The surface this binder covers on the small ribosomal subunit protein bS6, from Azobacteroides pseudotrichonymphae genomovar. CFP2, is mostly beta sheet, bordered by loops and helices. It offers hydrophobic and aromatic side chains, a few charges, and a strand with backbone available for hydrogen bonding. The binder is a 124-residue nanobody.

The target sequence: MNNYEAVFILTPVLSDEQVKETVNKFKDILIAEEAEIINEENWGLRKLSYPIQRKTTGFYFLLEFKSDSTIISKLETQFRRDEKVLRFLTFRQNKVFMEYALKRRNKLKETK

The starting nanobody: DVQLVESGGGLVQPGGSLRLSCAASGFTFSIFLMGWFRQAPGKEREFIGAIIVDGGRTYYAVSEKGRFTISRDNSKNTLYLQMNSLRPEDTAVYYCAAILNAGSFNTVDGYDYWGQGTLVTVSS

The predicted pose of the binder on its target:
Amino acid sequence: MNNYEAVFILTPVLSDEQVKETVNKFKDILIAEEAEIINEENWGLRKLSYPIQRKTTGFYFLLEFKSDSTIISKLETQFRRDEKVLRFLTFRQNKVFMEYALKRRNKLKETK
Amino acid sequence: DVQLVESGGGLVQPGGSLRLSCAASGFTFSIFLMGWFRQAPGKEREFIGAIIVDGGRTYYAVSEKGRFTISRDNSKNTLYLQMNSLRPEDTAVYYCAAILNAGSFNTVDGYDYWGQGTLVTVSS
């Protein structure tokens, strides 16, 4: 089990409802693969430094999740297949960073 | 093609500071994310941190160290790594890298383009 982050950019030609449905689709894919969603961040509509498919803005989202390592290729495949996804990035924490982060969080709880 | 050139490496005393630069040229407007790695002698290339070009969200491999700060000058297509409170274990070749559209940004294989590296030596 590892911690992952996925950052993805959605096309700006979506309603708020369509954005929520699309984000929920990817969350459901993760849950179906037995991932644990840890955090979700909506960065909102942002200007792109370079037009993508003639779009100059995009909706940015971040999902943080714990999962088996095999899920990343599946998630990336789903991002590539979805025409609403302009770009995406993934970030994998290794076991050492996970252990270090847990120790830091536990230490902070002890000092409260 | 995107080309990346690191600079600013050199010899610094323990506790000192150093700022590395990475100048990007070519199709620089197509860059989604830029990152810093380092490789100490005998070790694998290690992710330090990255910045998403649009919006400037930064990521760090060890956030509680607080010694390294990544920034980018949008007008110059230049990535910076500010390193403070340097220690001998920070001695390494430091690399700049870029992702255009998609990739795992804390793995070497996730990056599309790499610089040649700049040597940082922390020694008295």

All structures and binding outcomes here come from computation, not experiment. Residues are numbered sequentially along each chain, with no antibody scheme.

In the starting model, the nanobody's CDR3 loop runs along the target strand from Arg87 to Arg92, CDR1 sits beside it, and CDR2 reaches across toward the target's Trp43 and Ser49. Each step makes one edit to the parent sequence, meaning the best design so far, and is judged against it.

Step 1 changes leucine 33 to isoleucine in CDR1, and predicted affinity decreases sharply. Leu33 rests against the target's Leu89, whereas the variant has no reliable bound model. The two side chains are the same size, so the position of the branch may be what matters.

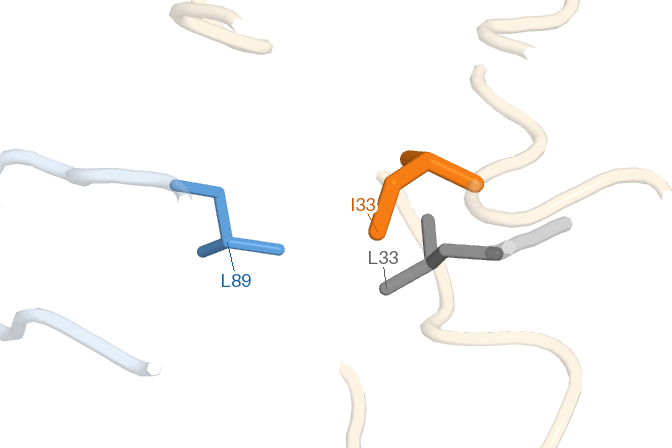
Leucine 33 to isoleucine beside target Leu89, with the old side chain in gray, the new one in orange and the target in blue. The close-ups each come from a single predicted structure, whose polar contacts are dashed; only those that persist from model to model count as bonds in the text.

Step 2, arginine 57 to isoleucine in CDR2, is expected to hurt. Arg57 forms a salt bridge with the target's Glu41 and lies against Trp43 and Leu62. The variant's placement is uncertain, but isoleucine has neither the charge nor the reach of arginine, which could explain the loss.

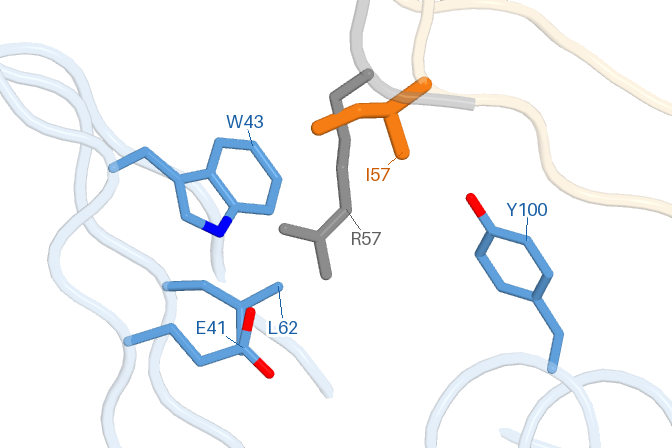
Arginine 57 to isoleucine, with target Glu41, Trp43 and Leu62.

In step 3, alanine 102 to valine in CDR3 is predicted to destabilize the complex severely. The alanine methyl group touches the target's Phe88, and with valine the nanobody cannot be placed with confidence. There may be too little room for a branched side chain so close to the strand.

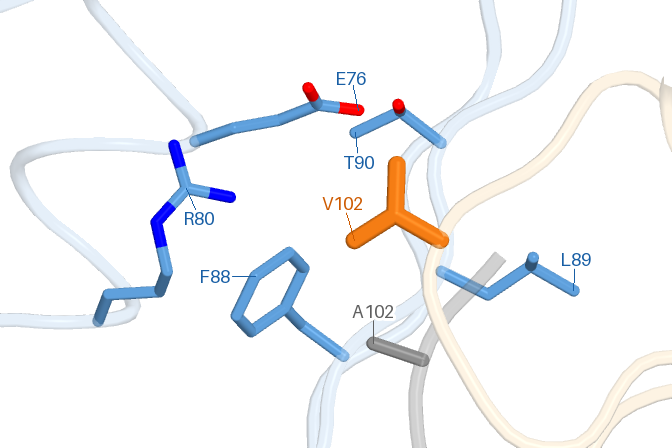
Alanine 102 to valine, near target Glu76, Arg80 and Phe88.

Step 4 takes serine 104 to leucine, also in CDR3, for a large predicted loss. Ser104 only grazes the target's Thr90, and the variant yields no trustworthy arrangement, so the contacts do not explain the size of the effect.

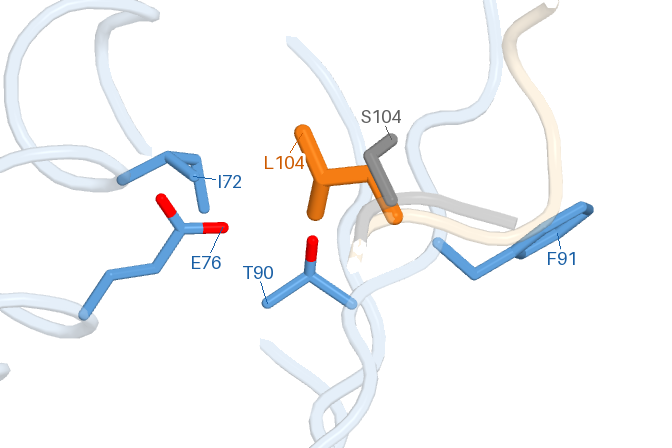
Serine 104 to leucine, overlaid on the parent's pose, with target Ile72, Glu76, Thr90 and Phe91.

With tyrosine 59 to lysine in CDR2, step 5 is predicted to bind much worse. Tyr59 lies against the target's Glu5. Lysine could in principle pair with that acid, but no dependable complex emerges, suggesting that the ring supplies something a flexible, charged chain does not.

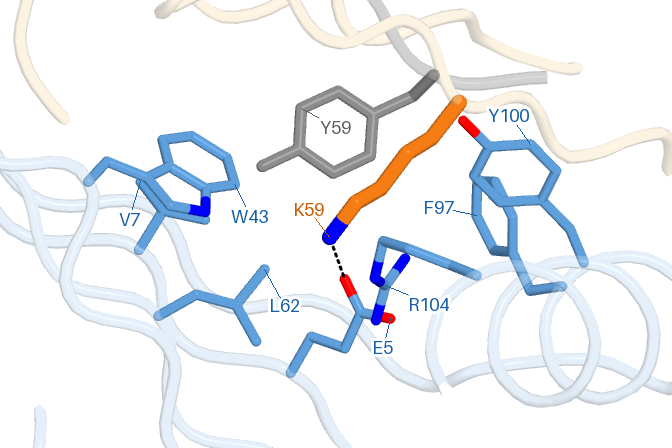
Tyrosine 59 to lysine, among target Glu5, Val7, Trp43 and Phe97.

Step 6, serine 104 to glutamate, is expected to hurt badly. Serine's light touch on the target's Thr90 again says little, and the variant's binding geometry is unresolved. Repulsion from the target's nearby Glu76 is possible, but since neutral leucine also fares poorly, limited space or altered loop shape is the simpler inference.

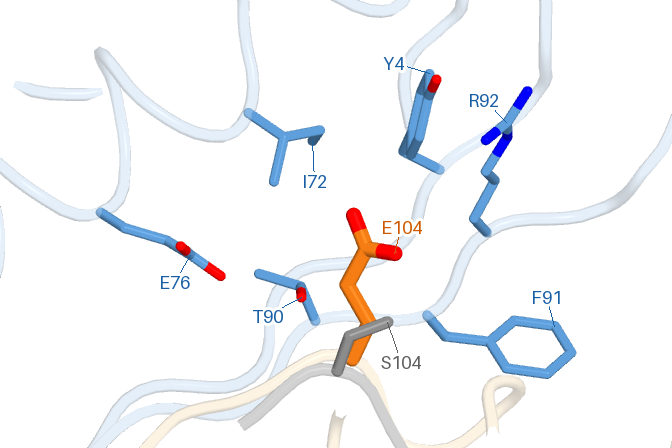
Serine 104 to glutamate, overlaid on the parent's pose, with target Glu76, Thr90 and Arg92.

Step 7 changes glycine 103 to aspartate in CDR3, and predicted affinity decreases steeply. Gly103 makes backbone hydrogen bonds with the backbone of the target's Phe88 and Thr90. The variant has no convincing docked structure, perhaps because a side chain here interferes with that close pairing.

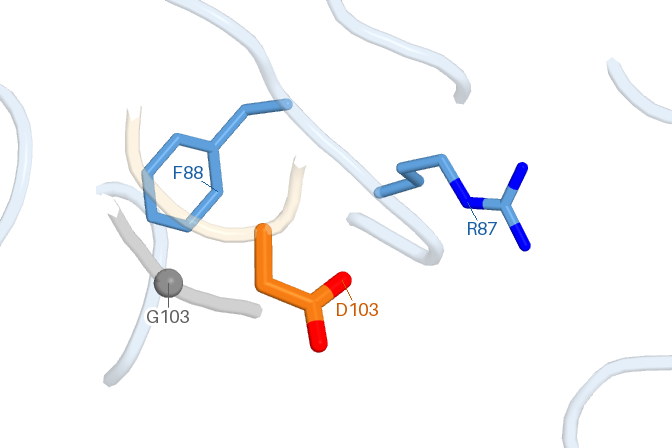
Glycine 103 to aspartate, beside target Arg87 and Phe88.

In step 8, phenylalanine 105 to tryptophan in CDR3 brings a large predicted loss. Phe105 covers the target's Leu89, Thr90 and Phe91 while its backbone bonds to that of Thr90. Tryptophan's contacts cannot be assigned reliably, but its double ring may be too bulky for the site.

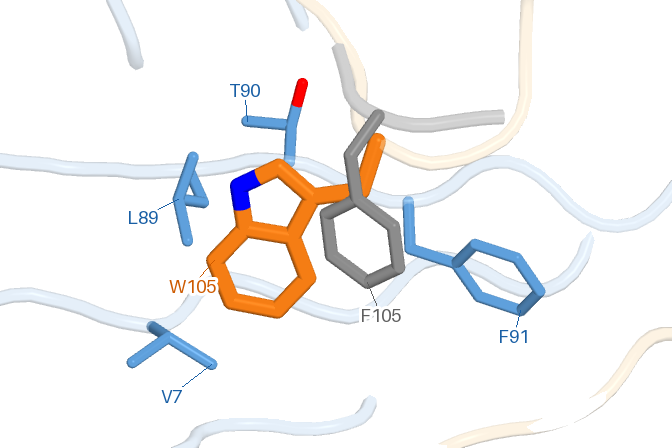
Phenylalanine 105 to tryptophan, overlaid on the parent's pose, with target Val7, Leu89, Thr90 and Phe91.

Step 9, phenylalanine 105 to tyrosine, is predicted to destabilize the complex greatly. The packing over the target's Leu89 to Phe91 gives way to an uncertain model. Tyrosine adds only a hydroxyl, so the site seems to tolerate little extra length or polarity.

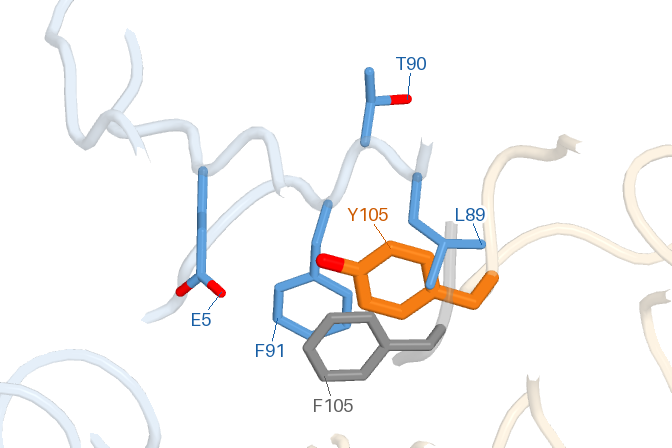
Phenylalanine 105 to tyrosine, with target Glu5, Leu89, Thr90 and Phe91.

Step 10, glycine 55 to valine in CDR2, is expected to help. Gly55 only brushes the target's Arg46, while valine settles against the ring of the target's Tyr60. The gain plausibly comes from adding hydrophobic contact where there was no side chain. Val55 is carried forward in the parent sequence.

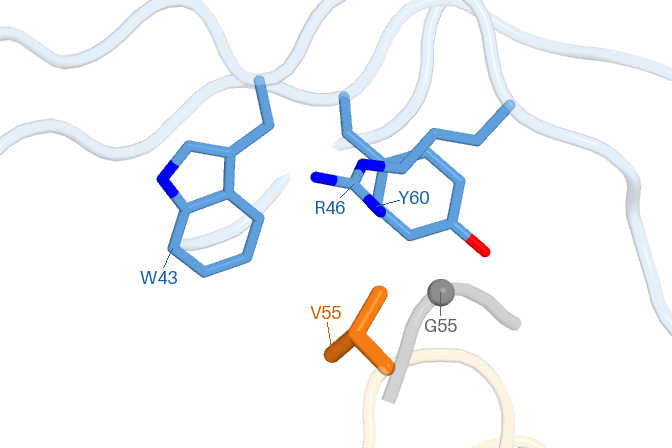
Glycine 55 to valine, with target Trp43, Arg46 and Tyr60.

Step 11 changes aspartate 54 to proline in CDR2, and the variant is predicted to bind worse. Asp54 sits against the target's Leu48 and Ser49, hydrogen bonding to Ser49's backbone and side chain and to the target's Tyr60. Proline cannot make those side-chain bonds and keeps only a faint contact with that tyrosine. The backbones of binder Ser30 and Leu100 also lose their bonds to target Arg87, and a new contact between the nanobody's own Tyr60 and target Phe97 apparently does not compensate.

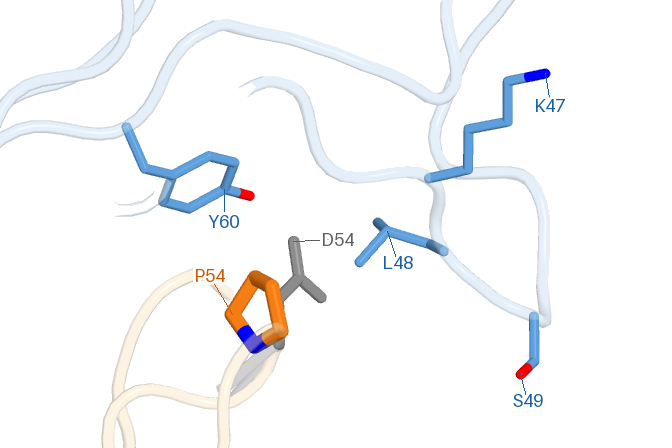
Aspartate 54 to proline, with target Leu48, Ser49 and Tyr60.

In step 12, asparagine 101 to leucine in CDR3 leaves predicted affinity about the same. Both residues pair their backbone with the target's Phe88, which may be why the swap is tolerated. Leucine adds packing against target Arg87, while binder Tyr59 loses its contact with target Glu5. The parent sequence keeps Asn101.

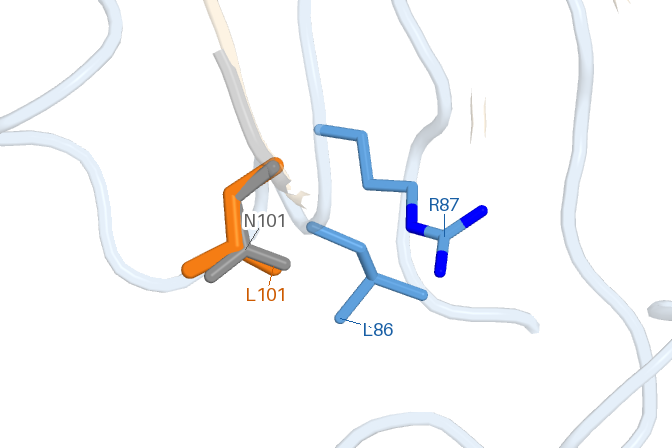
Asparagine 101 to leucine, beside target Leu86 and Arg87.

Step 13, threonine 58 to aspartate in CDR2, makes no appreciable predicted difference. Threonine scarcely reaches the target's Tyr100, whereas aspartate hydrogen bonds to it. Such a bond may only repay the cost of taking water away from a charged group. The edit is not kept.

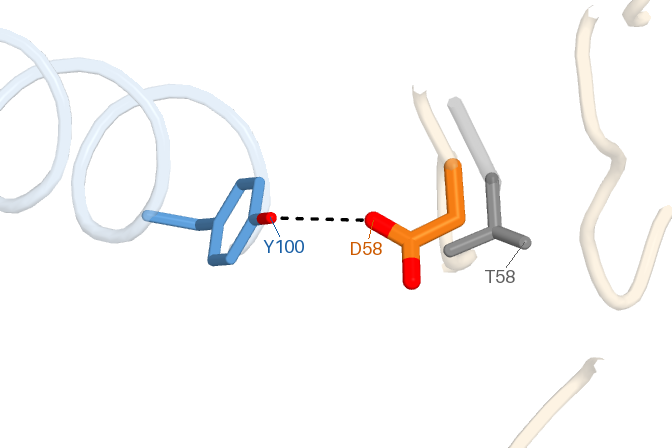
Threonine 58 to aspartate, beside target Tyr100.

Step 14 takes phenylalanine 105 to leucine, and predicted affinity increases greatly. Leucine retains the packing against the target's Leu89 and Phe91 and the backbone bond to Thr90, though it no longer packs against Thr90. Nearby, binder Asn101 regains a hydrogen bond to target Arg87 seen in the starting model. Given the tryptophan and tyrosine results, a smaller hydrophobic side chain probably lets CDR3 sit more comfortably along the strand. Leu105 joins Val55 in the parent sequence.

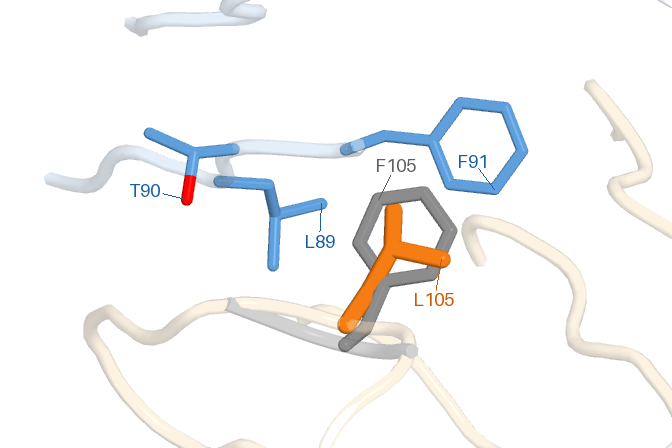
Phenylalanine 105 to leucine, with target Leu89, Thr90 and Phe91.

Step 15, leucine 105 to serine, gives a predicted loss. Serine keeps the backbone pairing with the target's Thr90, adds a hydrogen bond to that backbone and still touches Phe91, which binder Phe47 now contacts too. However, the contact with target Leu89 disappears. The position seems to need enough nonpolar bulk to reach both Leu89 and Phe91.

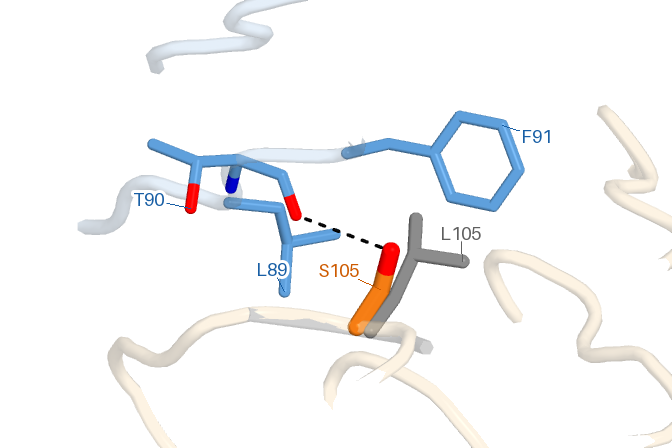
Leucine 105 to serine, with target Leu89, Thr90 and Phe91.

In step 16, glycine 103 to valine is expected to hurt severely. Glycine's backbone bonds to the target's Phe88 and Thr90 give way to a model too uncertain to read. Nonpolar valine fares poorly just as aspartate does, which points to crowding or backbone geometry more than charge.

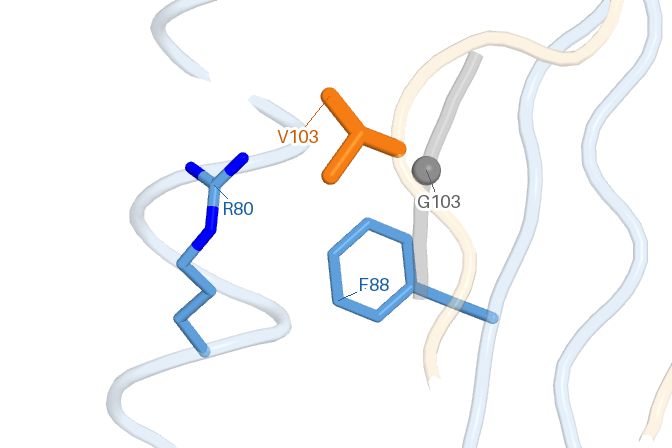
Glycine 103 to valine, near target Arg80 and Phe88.

Step 17 changes tyrosine 59 to arginine and is predicted to destabilize the complex. In the current parent sequence, Tyr59 hydrogen bonds to the target's Glu5 and nestles against Glu5, Phe91 and Phe97. Arginine forms a salt bridge with Glu5 but gives up Phe97, and binder Arg57 loses its own bridge to Glu5. Framework contacts with target Asn94 and Val96 also go, despite gains at Ser49 and Trp43. The new charge pair may simply replace an existing one at the cost of aromatic packing.

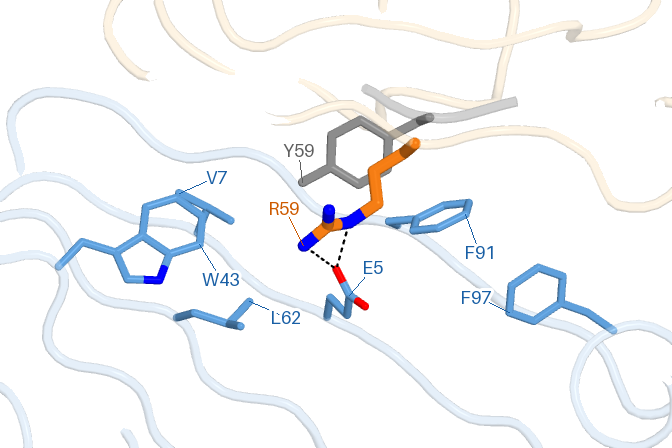
Tyrosine 59 to arginine, with target Glu5, Trp43, Phe91 and Phe97.

With tyrosine 59 to lysine, now alongside Val55 and Leu105, step 18 is predicted to bind worse. Lysine pairs with the target's Glu5 and touches Phe91, but loses Phe97. Binder Arg57 again parts from Glu5, and the framework bond to target Asn94 is lost. Extra CDR2 packing against target Trp43 and Arg46, and relief of a like-charge approach between Arg57 and target Arg104, seem insufficient to replace the ring.

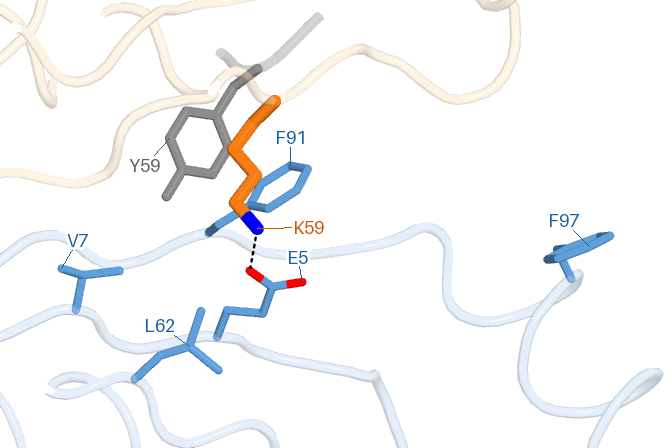
Tyrosine 59 to lysine, with target Glu5, Phe91 and Phe97.

Step 19, glycine 103 to asparagine, brings a large predicted loss. The backbone bonds to the target's Phe88 and Thr90 vanish, leaving asparagine only skimming Glu76, Arg80 and Phe88. Binder Asn101 loses its pairing with Phe88 as well, and Ile52 comes off target Leu89, although Val55 gains some packing. This supports the idea that a side chain at 103 pries CDR3 from the strand.

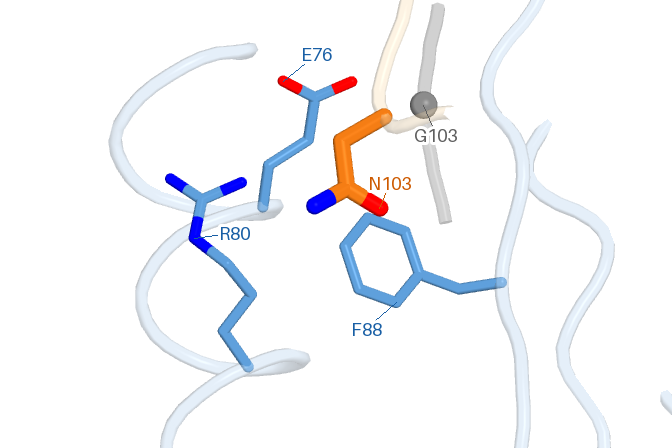
Glycine 103 to asparagine, with target Glu76, Arg80 and Phe88.

The best design of the series combines glycine 55 to valine with phenylalanine 105 to leucine. It is predicted to bind far better than the start, and its interface is modelled with confidence.

Its sequence: DVQLVESGGGLVQPGGSLRLSCAASGFTFSIFLMGWFRQAPGKEREFIGAIIVDVGRTYYAVSEKGRFTISRDNSKNTLYLQMNSLRPEDTAVYYCAAILNAGSLNTVDGYDYWGQGTLVTVSS

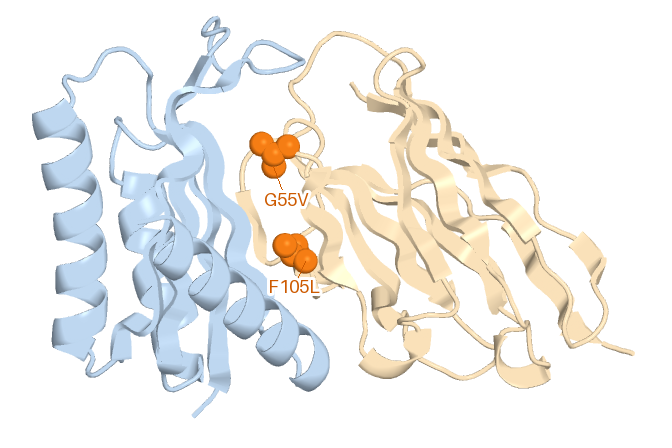
The whole final complex, with the target in pale blue, the nanobody in pale orange, and Val55 and Leu105 as orange spheres.

The predictions favor a binder whose CDR3 backbone pairs closely with the target's Phe88 and Thr90. That means glycine at binder position 103 and small neighbors, alanine at 102 and serine at 104, while 101 accepts asparagine or leucine. Around the target's Leu89 and Phe91, they favor well-fitted hydrophobic side chains, with leucine at both 33 and 105.

In CDR2, the models prefer a hydrogen-bonding aspartate at 54, a compact valine at 55 against the target's Tyr60, a long, positive arginine at 57, and a tyrosine at 59 that serves both the acidic Glu5 and the aromatic Phe91 and Phe97. They argue against adding bulk at 102 to 104, placing an aromatic or a small polar residue at 105, and trading the ring at 59 for a salt bridge.